Swapping residues in an antibody Fv against a DUF465 protein

The target, a DUF465 domain-containing protein from Gammaproteobacteria: MLGENHLLTTDFPEFKEMIQTLCEQDNQFKQENSRYSLLDKEIRELELSNTPISDDEMHKLKHDRSVLKDALYARLKQMPA

The starting Fv: VH: EVQLLESGGGLVQPGGSLRLSCAASGFTISGIDMSWVRQAPGKGLEWVSAISDSGGSTYYADSVKGRFTISRDNSKNTLYLQMNSLRAEDTAVYYCAKLSLLSNYWGQGTLVTVSS VL: DIQMTQSPSSLSASVGDRVTITCRASQSVDAYLNWYQQKPGKAPKLLIYAAIFRASGVPSRFSGSGSGTDFTLTISSLQPEDFATYYCQQYADDPPYTFGQGTKVEIK

This is the structural model for those sequences.
Amino acid sequence: MLGENHLLTTDFPEFKEMIQTLCEQDNQFKQENSRYSLLDKEIRELELSNTPISDDEMHKLKHDRSVLKDALYARLKQMPA
Amino acid sequence: EVQLLESGGGLVQPGGSLRLSCAASGFTISGIDMSWVRQAPGKGLEWVSAISDSGGSTYYADSVKGRFTISRDNSKNTLYLQMNSLRAEDTAVYYCAKLSLLSNYWGQGTLVTVSS
Amino acid sequence: DIQMTQSPSSLSASVGDRVTITCRASQSVDAYLNWYQQKPGKAPKLLIYAAIFRASGVPSRFSGSGSGTDFTLTISSLQPEDFATYYCQQYADDPPYTFGQGTKVEIK
Repeated sequence: MLGENHLLTTDFPEFKEMIQTLCEQDNQFKQENSRYSLLDKEIRELELSNTPISDDEMHKLKHDRSVLKDALYARLKQMPA
Repeated sequence: EVQLLESGGGLVQPGGSLRLSCAASGFTISGIDMSWVRQAPGKGLEWVSAISDSGGSTYYADSVKGRFTISRDNSKNTLYLQMNSLRAEDTAVYYCAKLSLLSNYWGQGTLVTVSS
Repeated sequence: DIQMTQSPSSLSASVGDRVTITCRASQSVDAYLNWYQQKPGKAPKLLIYAAIFRASGVPSRFSGSGSGTDFTLTISSLQPEDFATYYCQQYADDPPYTFGQGTKVEIK
């Protein structure tokens, strides 16, 4: 999935090489990063379009994205330096 | 309130044609990917066709390719499915759908029956 | 095309039972999988998006799991209103956005 590593590396530039390594070697990390990127894409498109979505639904998407971001970061912190 | 309302279904003989319409309200279909999904009586869901946000790309299931044409008229906020060379196996309820993640909307469907 | 295979095709269960429905893709769809509920005479309703997230208003007894090729929808305590047919759908990359064949859940 193009762009997935870019979003997470923008958020955590200090982990750029580790993110790439994990996406290549750890299928669970790769899939969670794909979900993070997918939710981020949906949120950006909704913010830029006239597609109606309630405030509660937008908050849910942003919450779900934040949960994924925290999980990905926790995994990055656990990697040996 | 978001609504998708399909119309244009009915009884048609094999080899015949129908045009389905889907009127959208509560949102603008311009700039949004839209799909047709069908369901034969007592059977499962089958994705049929999609049109991209710009209308520049159209996609079809192999079962309908060459016979069905998806289009839209943004000035009328309406999606269309032109169905030609209809066969008995095309008998189904046809749904108009916006198949985004959370912003996922379906119409109530319109029945197409292809029978001699 | 990516084929989606659901298991089982139908099941009967009692109110309160834990129900598990699986969906297998013929090739990886990453996390790009939705689950829908459809009641007789109605359009499908989104239950789970991105394989794991509940849609708005969906009760917490519904949960999704999996990634890649193997996915599971779980109903932790079946309720009478959960009588329906459930479909998975992949939306990886370009169309077609194929559905599984469905799983009919009947309450004993």

The site is a helical surface where target Leu38, Leu39, Leu61 and Leu68 lie among charged residues such as Arg35, Glu42 and Asp64, beside a loop carrying Pro52. HC and LC mark the antibody's heavy and light chains, each numbered sequentially. All structures and binding effects here are computed, and none is measured. Each mutant is built on and compared with the working design, the best so far.

1. Does HC Leu101→Arg favour or disfavour binding? It is predicted to disfavour it. This CDR-H3 leucine rests against target Leu38, Leu39 and Glu42, whereas the arginine mutant cannot be placed reliably. Although a glutamate is nearby, a long, charged side chain probably suits the leucine patch poorly. The starting Fv remains the working design.

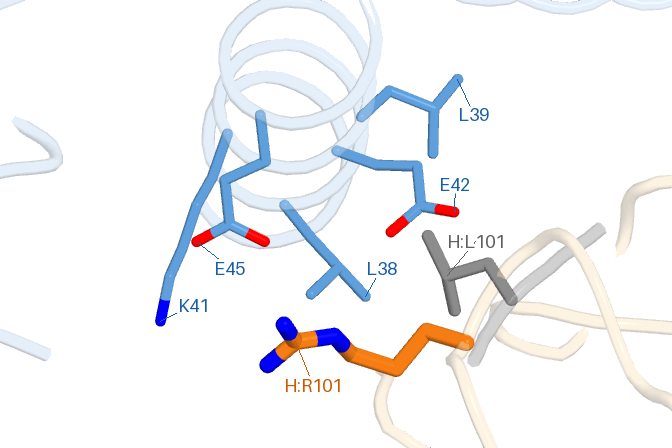
HC Leu101→Arg is laid onto the earlier pose near target Leu38, Leu39 and Glu42, with the old side chain gray, the new one orange and target residues blue. In every panel, a dashed line is a polar contact in that particular model; the text follows the consensus of the predictions, so the two can differ.

2. If LC Asp30→Phe + LC Arg54→Glu were the only differences, would binding remain the same? Yes, predicted binding is about the same. In CDR-L1, Asp30 grazes target Gln31 and Ser34, and phenylalanine grazes only Ser34. In CDR-L2, position 54 hydrogen-bonds to target Lys60 through its backbone, which glutamate also does. Neither swap is kept.

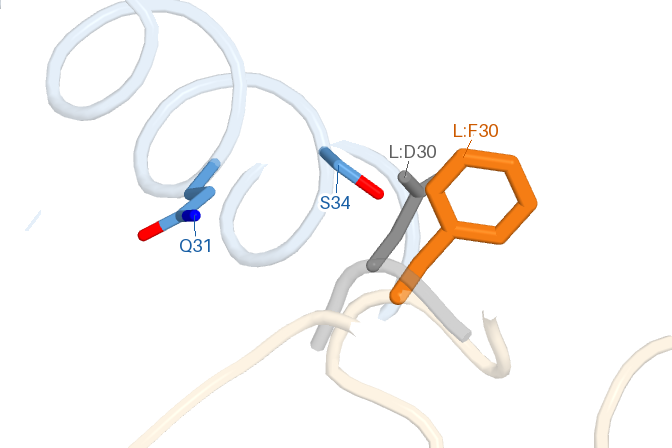
LC Asp30→Phe is shown with target Gln31 and Ser34.

3. Is binding preserved, improved or reduced following LC Phe53→Leu? It is roughly preserved in the prediction. The CDR-L2 ring lies against target Arg35, Leu39, Asp64 and Leu68, while leucine merely brushes Arg35. LC Tyr49 also loses its hold on target Leu61 and Asp64. New contacts may compensate, including HC Leu102 against target Glu42 and a hydrogen bond from LC Asp30 to target Ser34. Phenylalanine stays.

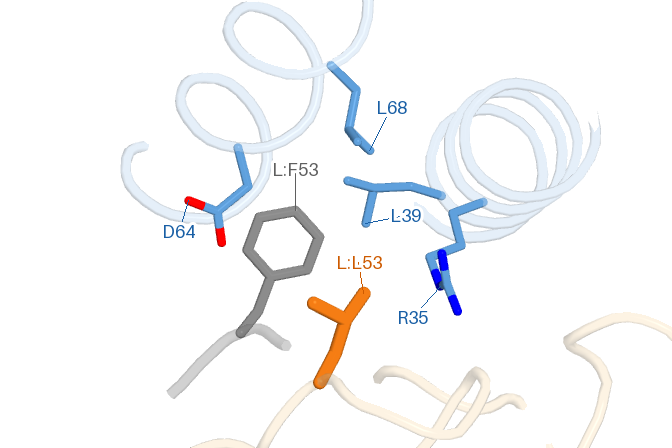
LC Phe53→Leu is shown with target Arg35, Leu39, Asp64 and Leu68.

4. Is binding lost with LC Tyr32→Arg? No, it is predicted to increase, and arginine enters the working design. Both side chains lean on target Leu38 from CDR-L1, so the contacts do not explain the gain. Arginine may preserve the nonpolar contact with its stem while adding a charge that suits the target's acidic residues.

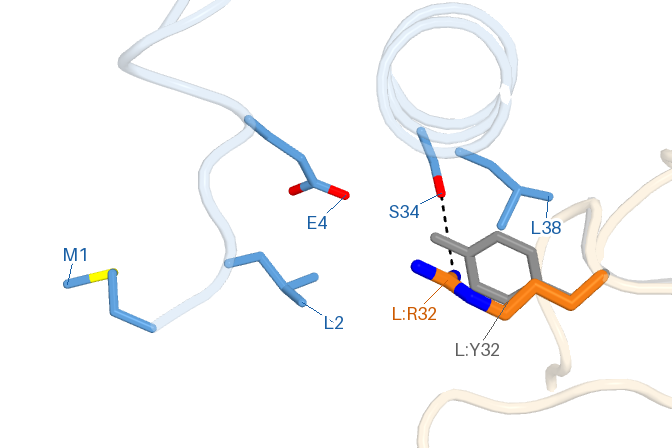
LC Tyr32→Arg is shown with target Glu4, Ser34 and Leu38.

5. Does HC Phe27→Tyr + HC Leu101→Tyr + LC Ser56→Thr favour or disfavour binding? It strongly disfavours predicted binding and is dropped. Beforehand, HC Phe27 in CDR-H1 meets target Pro52, HC Leu101 sits on the leucine patch, and LC Ser56 in CDR-L2 skims target Glu57 and Lys60. The mutant has no dependable pose. A ring at HC 101 may be too bulky, but no swap is isolated.

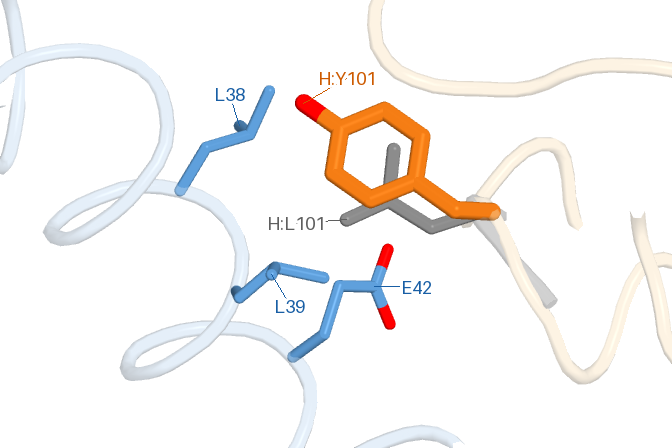
HC Leu101→Tyr is shown with target Leu38, Leu39 and Glu42.

6. Would binding stay the same with only HC Tyr105→Asn + LC Ala31→Gln? No, it is expected to fall sharply, and the pair is discarded. Tyr105 in CDR-H3 hydrogen-bonds to the backbone of target Pro52, and Ala31 in CDR-L1 fits against target Arg35. Asparagine could be too short or glutamine too large, but the mutant's placement is too uncertain to tell.

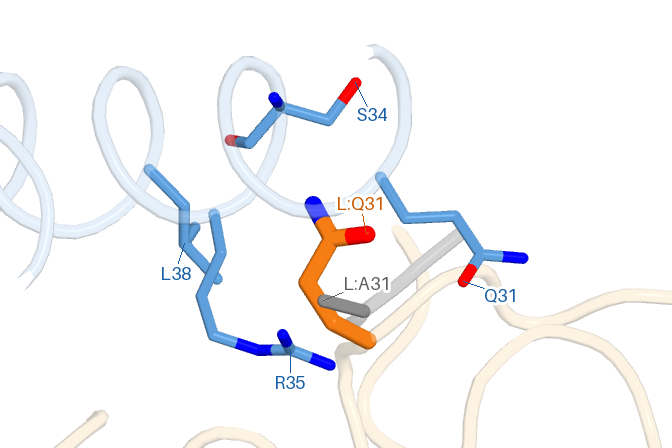
LC Ala31→Gln is shown with target Gln31, Ser34, Arg35 and Leu38.

7. Is binding preserved, improved or reduced following HC Ser103→Ile + LC Arg32→Tyr? Computed binding is reduced. In CDR-H3, either residue at 103 touches target Leu46 and bonds through its backbone to Glu42. The restored tyrosine keeps target Leu38 and adds hydrogen bonds to Glu4 and Ser34, but the antibody shifts, and HC Phe27 and Tyr105 release target Pro52. Undoing mutant 4 plausibly contributes, and neither swap is kept.

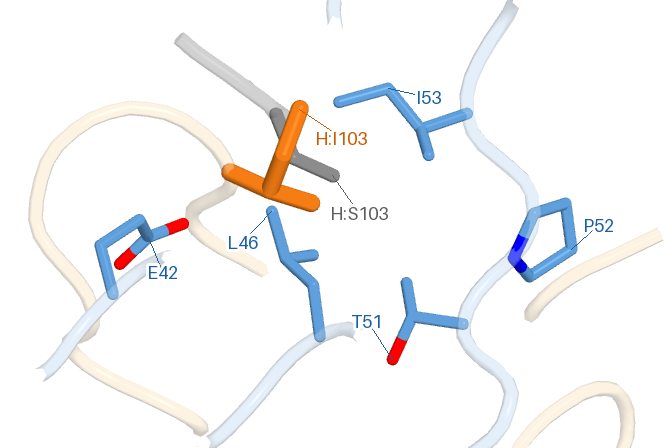
HC Ser103→Ile is shown with target Glu42, Leu46 and Pro52.

8. Is binding lost with HC Ser100→Asn? Yes, predicted binding declines, so the swap is set aside. This CDR-H3 serine lightly touches target Glu42. Asparagine makes a hydrogen bond to target Glu45, while LC Phe53 loses contact with target Arg35. A new hydrogen bond need not pay for itself, since both partners give up bonds to water.

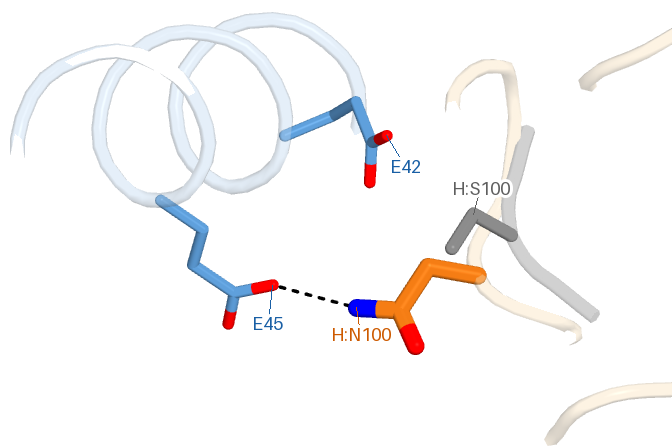
HC Ser100→Asn is shown with target Glu42 and Glu45.

9. Does HC Gly26→Leu + HC Leu101→Ile favour or disfavour binding? It is predicted to disfavour it heavily. Position 26 in CDR-H1 only brushes target Pro52 either way. Isoleucine keeps target Leu38 and Glu42 but loses Leu39, and HC Leu102 leaves target Glu57. Branching nearer the backbone at HC 101 or losing glycine's flexibility could be responsible. Both swaps are dropped.

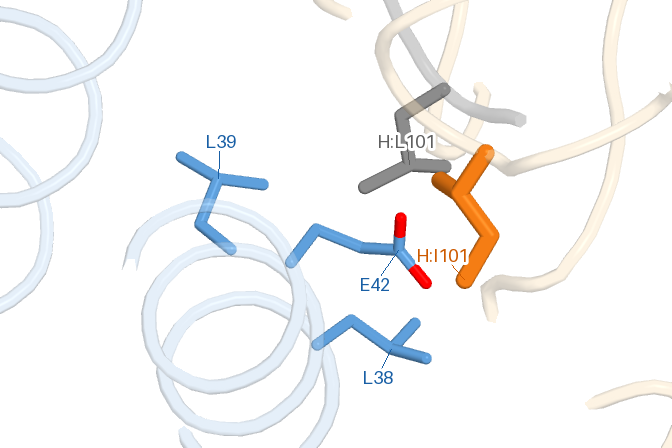
HC Leu101→Ile is shown with target Leu38, Leu39 and Glu42.

10. If LC Tyr97→His were the only difference, would binding remain the same? Yes, about the same, as modelled. Neither residue at this CDR-L3 position makes a lasting contact with the target, which probably explains the indifference. The working design keeps tyrosine.

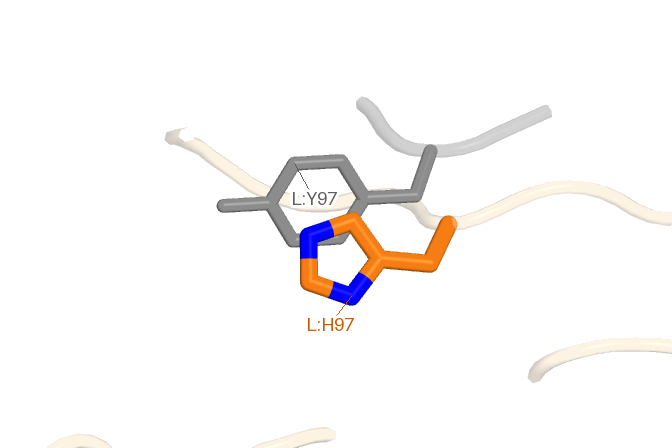
LC Tyr97→His is shown with no target residue close enough to draw.

11. Is binding preserved, improved or reduced following HC Phe27→Met? Predicted binding is essentially preserved. Methionine takes over the ring's contact with target Pro52, suggesting that a flexible nonpolar chain also serves here. Elsewhere, LC Asp93 gains a salt bridge to target Lys41 without evident net benefit. The swap is not adopted.

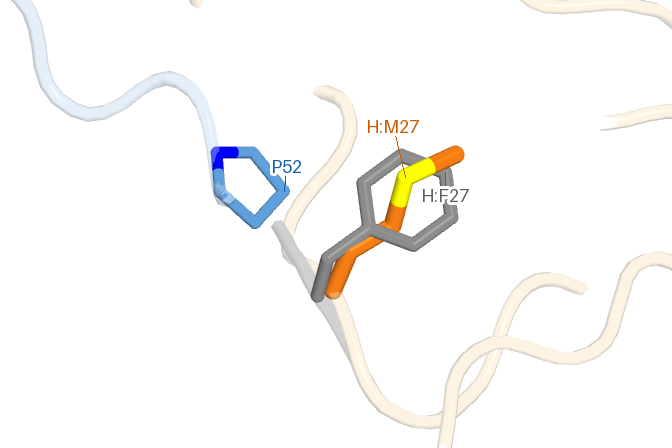
HC Phe27→Met is shown with target Pro52, the old binder laid onto the new pose.

12. Is binding lost with HC Ser100→Thr + HC Leu102→Pro + LC Ala31→Gly? Yes, modelled binding declines. Threonine, like serine, hardly reaches target Glu42. Proline in CDR-H3 keeps target Leu61 but loses Glu57, and glycine only grazes target Gln31 and Arg35, where alanine sat against Arg35. The antibody moves, and its lost contacts include HC Phe27 on target Pro52. Thinner packing or altered loop shape may be the cause, and all three swaps are discarded.

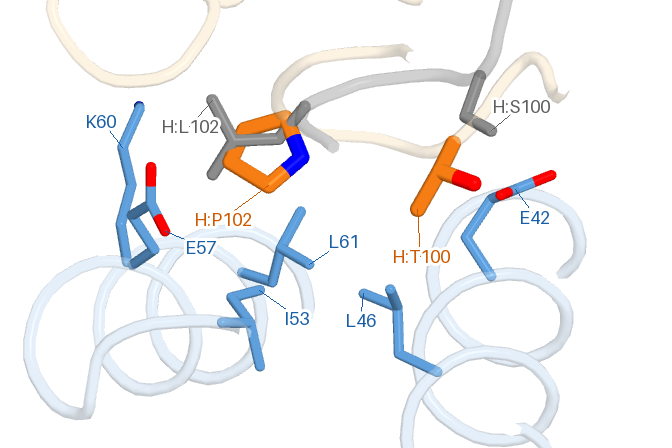
HC Leu102→Pro + HC Ser100→Thr is shown with target Glu42, Glu57 and Leu61.

13. Does HC Ser100→Asn + LC Ala51→Gly favour or disfavour binding? It favours predicted binding, and both swaps join the working design. Before and after, HC 100 just skims target Glu42, as LC 51 in CDR-L2 does target Arg35. HC Val2 loses target Pro52 and LC Phe53 loses target Arg35, so contacts do not explain the gain. Since asparagine alone fares worse in mutant 8, glycine makes the difference in this pairing, perhaps by relaxing its loop.

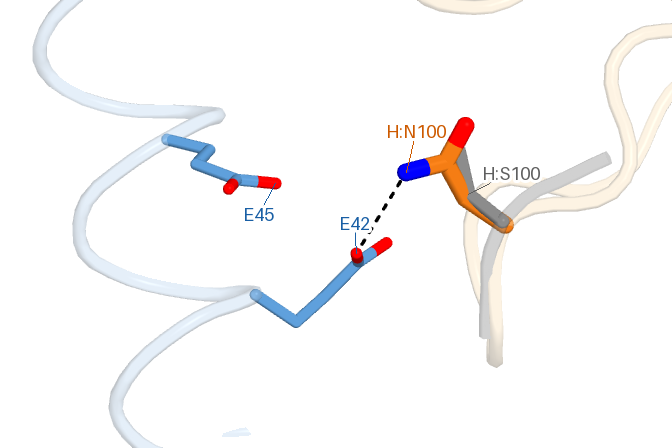
HC Ser100→Asn is shown with target Glu42 and Glu45.

14. Would binding stay the same with only LC Phe53→Glu? No, it is predicted to drop steeply. Phenylalanine covers target Leu39, Asp64 and Leu68, whereas glutamate finds no stable partner. The antibody shifts, pulling LC Ala31 off target Arg35 and LC Tyr49 off target Leu61. Because leucine is tolerated here, the likely problem is a negative charge beside target Asp64 and the leucines, more than the missing ring. Phenylalanine stays.

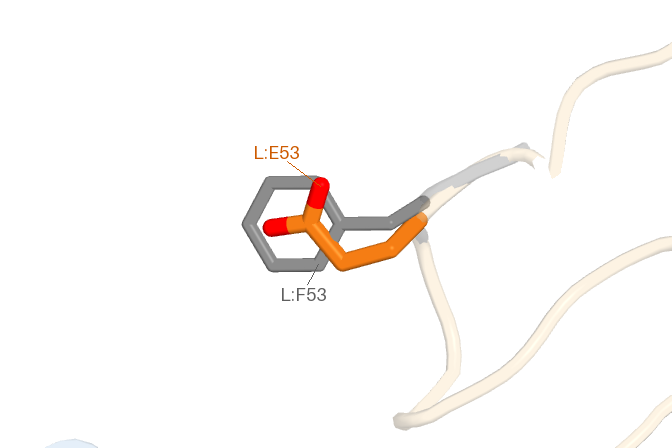
LC Phe53→Glu is shown with the old binder laid onto the new pose and no target residue close enough to draw.

15. Is binding preserved, improved or reduced following HC Leu101→Ile + LC Ala31→Asp + LC Arg32→Leu? It is greatly reduced in the prediction, and the swaps are dropped. In the working design, HC Leu101 meets target Leu38 and Glu42, LC Ala31 meets target Arg35, and LC Arg32 meets target Leu38. The mutant yields no trustworthy pose, so blame cannot be divided, though mutant 9 shares the isoleucine and also fares badly.

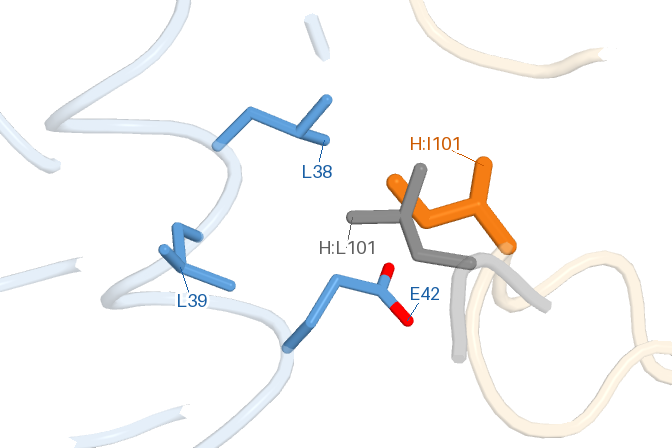
HC Leu101→Ile is shown with target Leu38, Leu39 and Glu42.

16. Is binding lost with HC Phe27→His + HC Leu102→Ala? Yes, it is expected to decline. Histidine maintains the contact with target Pro52, but alanine reaches only target Leu61, where leucine spans Glu57, Lys60 and Leu61. The shortened side chain is the likelier cause, although it is not tested alone. Neither swap is kept.

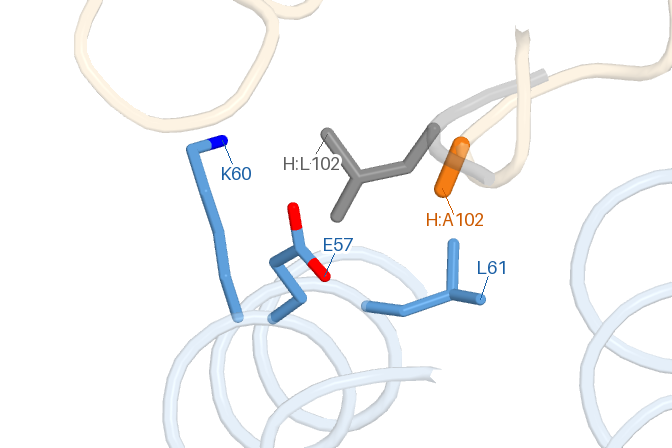
HC Leu102→Ala is shown with target Glu57, Lys60 and Leu61.

17. Does HC Gly31→Asp + HC Ile32→His + LC Tyr91→Leu favour or disfavour binding? It strongly favours predicted binding, and all three enter the working design. In CDR-H1, aspartate brushes target Ser49 and Asn50 where glycine has no regular contact, and histidine settles against target Ser49 and Thr51, which isoleucine only grazes. LC 91 in CDR-L3 has no lasting contact either way. HC Val2 regains target Pro52, and HC Leu102 trades target Glu57 for Leu39 and Glu42. A closer fit to the target loop may explain the gain, but no single swap can be credited.

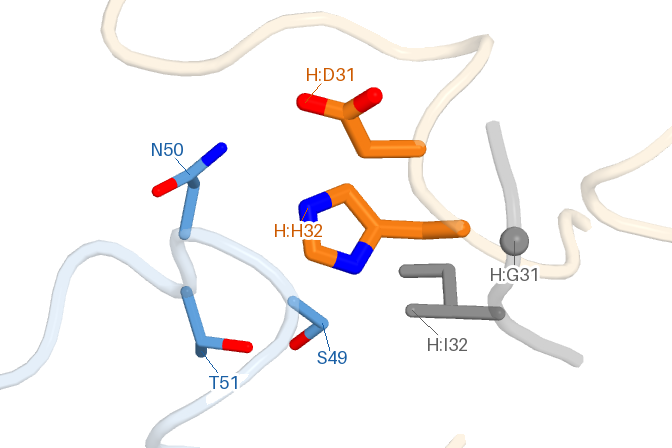
HC Ile32→His + HC Gly31→Asp is shown with target Ser49, Asn50 and Thr51.

18. If HC Leu101→Lys + LC Arg54→Glu were the only differences, would binding remain the same? No, computed binding is far weaker, and the pair is discarded. Leucine rests on target Leu38, whereas lysine scarcely touches Leu38 and Glu42. LC 54 keeps its backbone bond to target Lys60. Despite new hydrogen bonds elsewhere, HC Leu102 loses target Ile43 and Leu46. Mutants 1 and 2 point to lysine as the likelier cause.

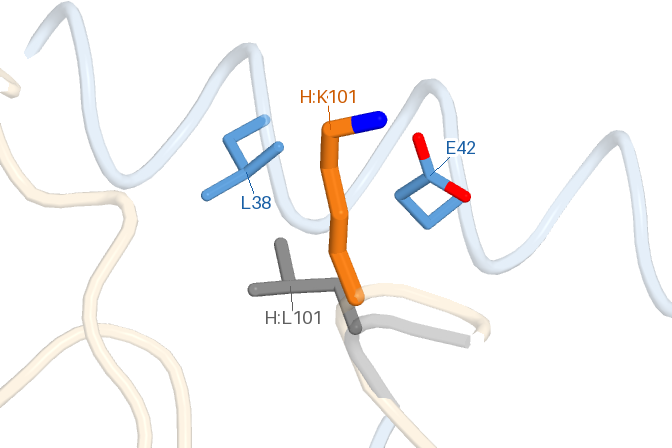
HC Leu101→Lys is shown with target Leu38 and Glu42.

The best design overall is mutant 17, predicted to bind far better than the start. It carries HC Gly31→Asp + HC Ile32→His + HC Ser100→Asn + LC Tyr32→Arg + LC Ala51→Gly + LC Tyr91→Leu.

Its sequence: VH: EVQLLESGGGLVQPGGSLRLSCAASGFTISDHDMSWVRQAPGKGLEWVSAISDSGGSTYYADSVKGRFTISRDNSKNTLYLQMNSLRAEDTAVYYCAKLNLLSNYWGQGTLVTVSS VL: DIQMTQSPSSLSASVGDRVTITCRASQSVDARLNWYQQKPGKAPKLLIYAGIFRASGVPSRFSGSGSGTDFTLTISSLQPEDFATYYCQQLADDPPYTFGQGTKVEIK

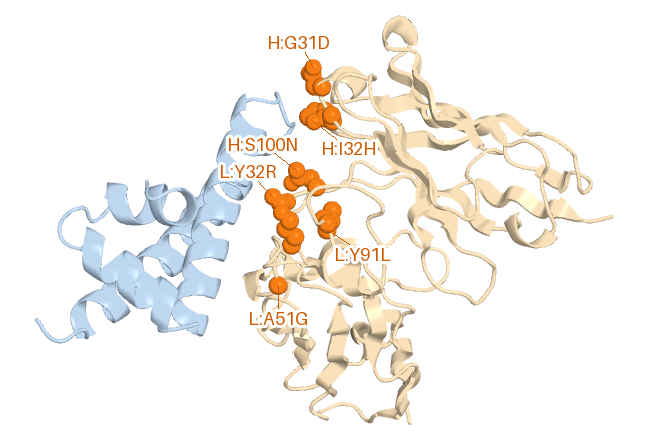
The final complex is shown with the target pale blue, the binder pale orange and side chains that differ from the start as orange spheres.

Against this target, the predictions favour a nonpolar centre: HC Leu101 on target Leu38, HC Leu102 across target Leu39, Ile43, Leu46 and Leu61, and phenylalanine or leucine at LC 53. They favour arginine at LC 32, which in the final complex forms a salt bridge with target Glu42 despite nearby Lys41. At the target loop, they favour HC His32, with its accompanying swaps, against Ser49 and Thr51, and HC Tyr105 plus a nonpolar HC 27 at Pro52. The best design also retains small LC Ala31 against target Arg35, LC Tyr49 bonded to target Asp64, and LC backbone bonds to target Arg35 and Lys60.

The predictions disfavour positive charge at HC 101, where every mutant replacing leucine fares worse, as well as an acid at LC 53 and combinations that shorten HC 102. Added hydrogen bonds alone are a poor guide to predicted binding here, especially when packing is lost elsewhere.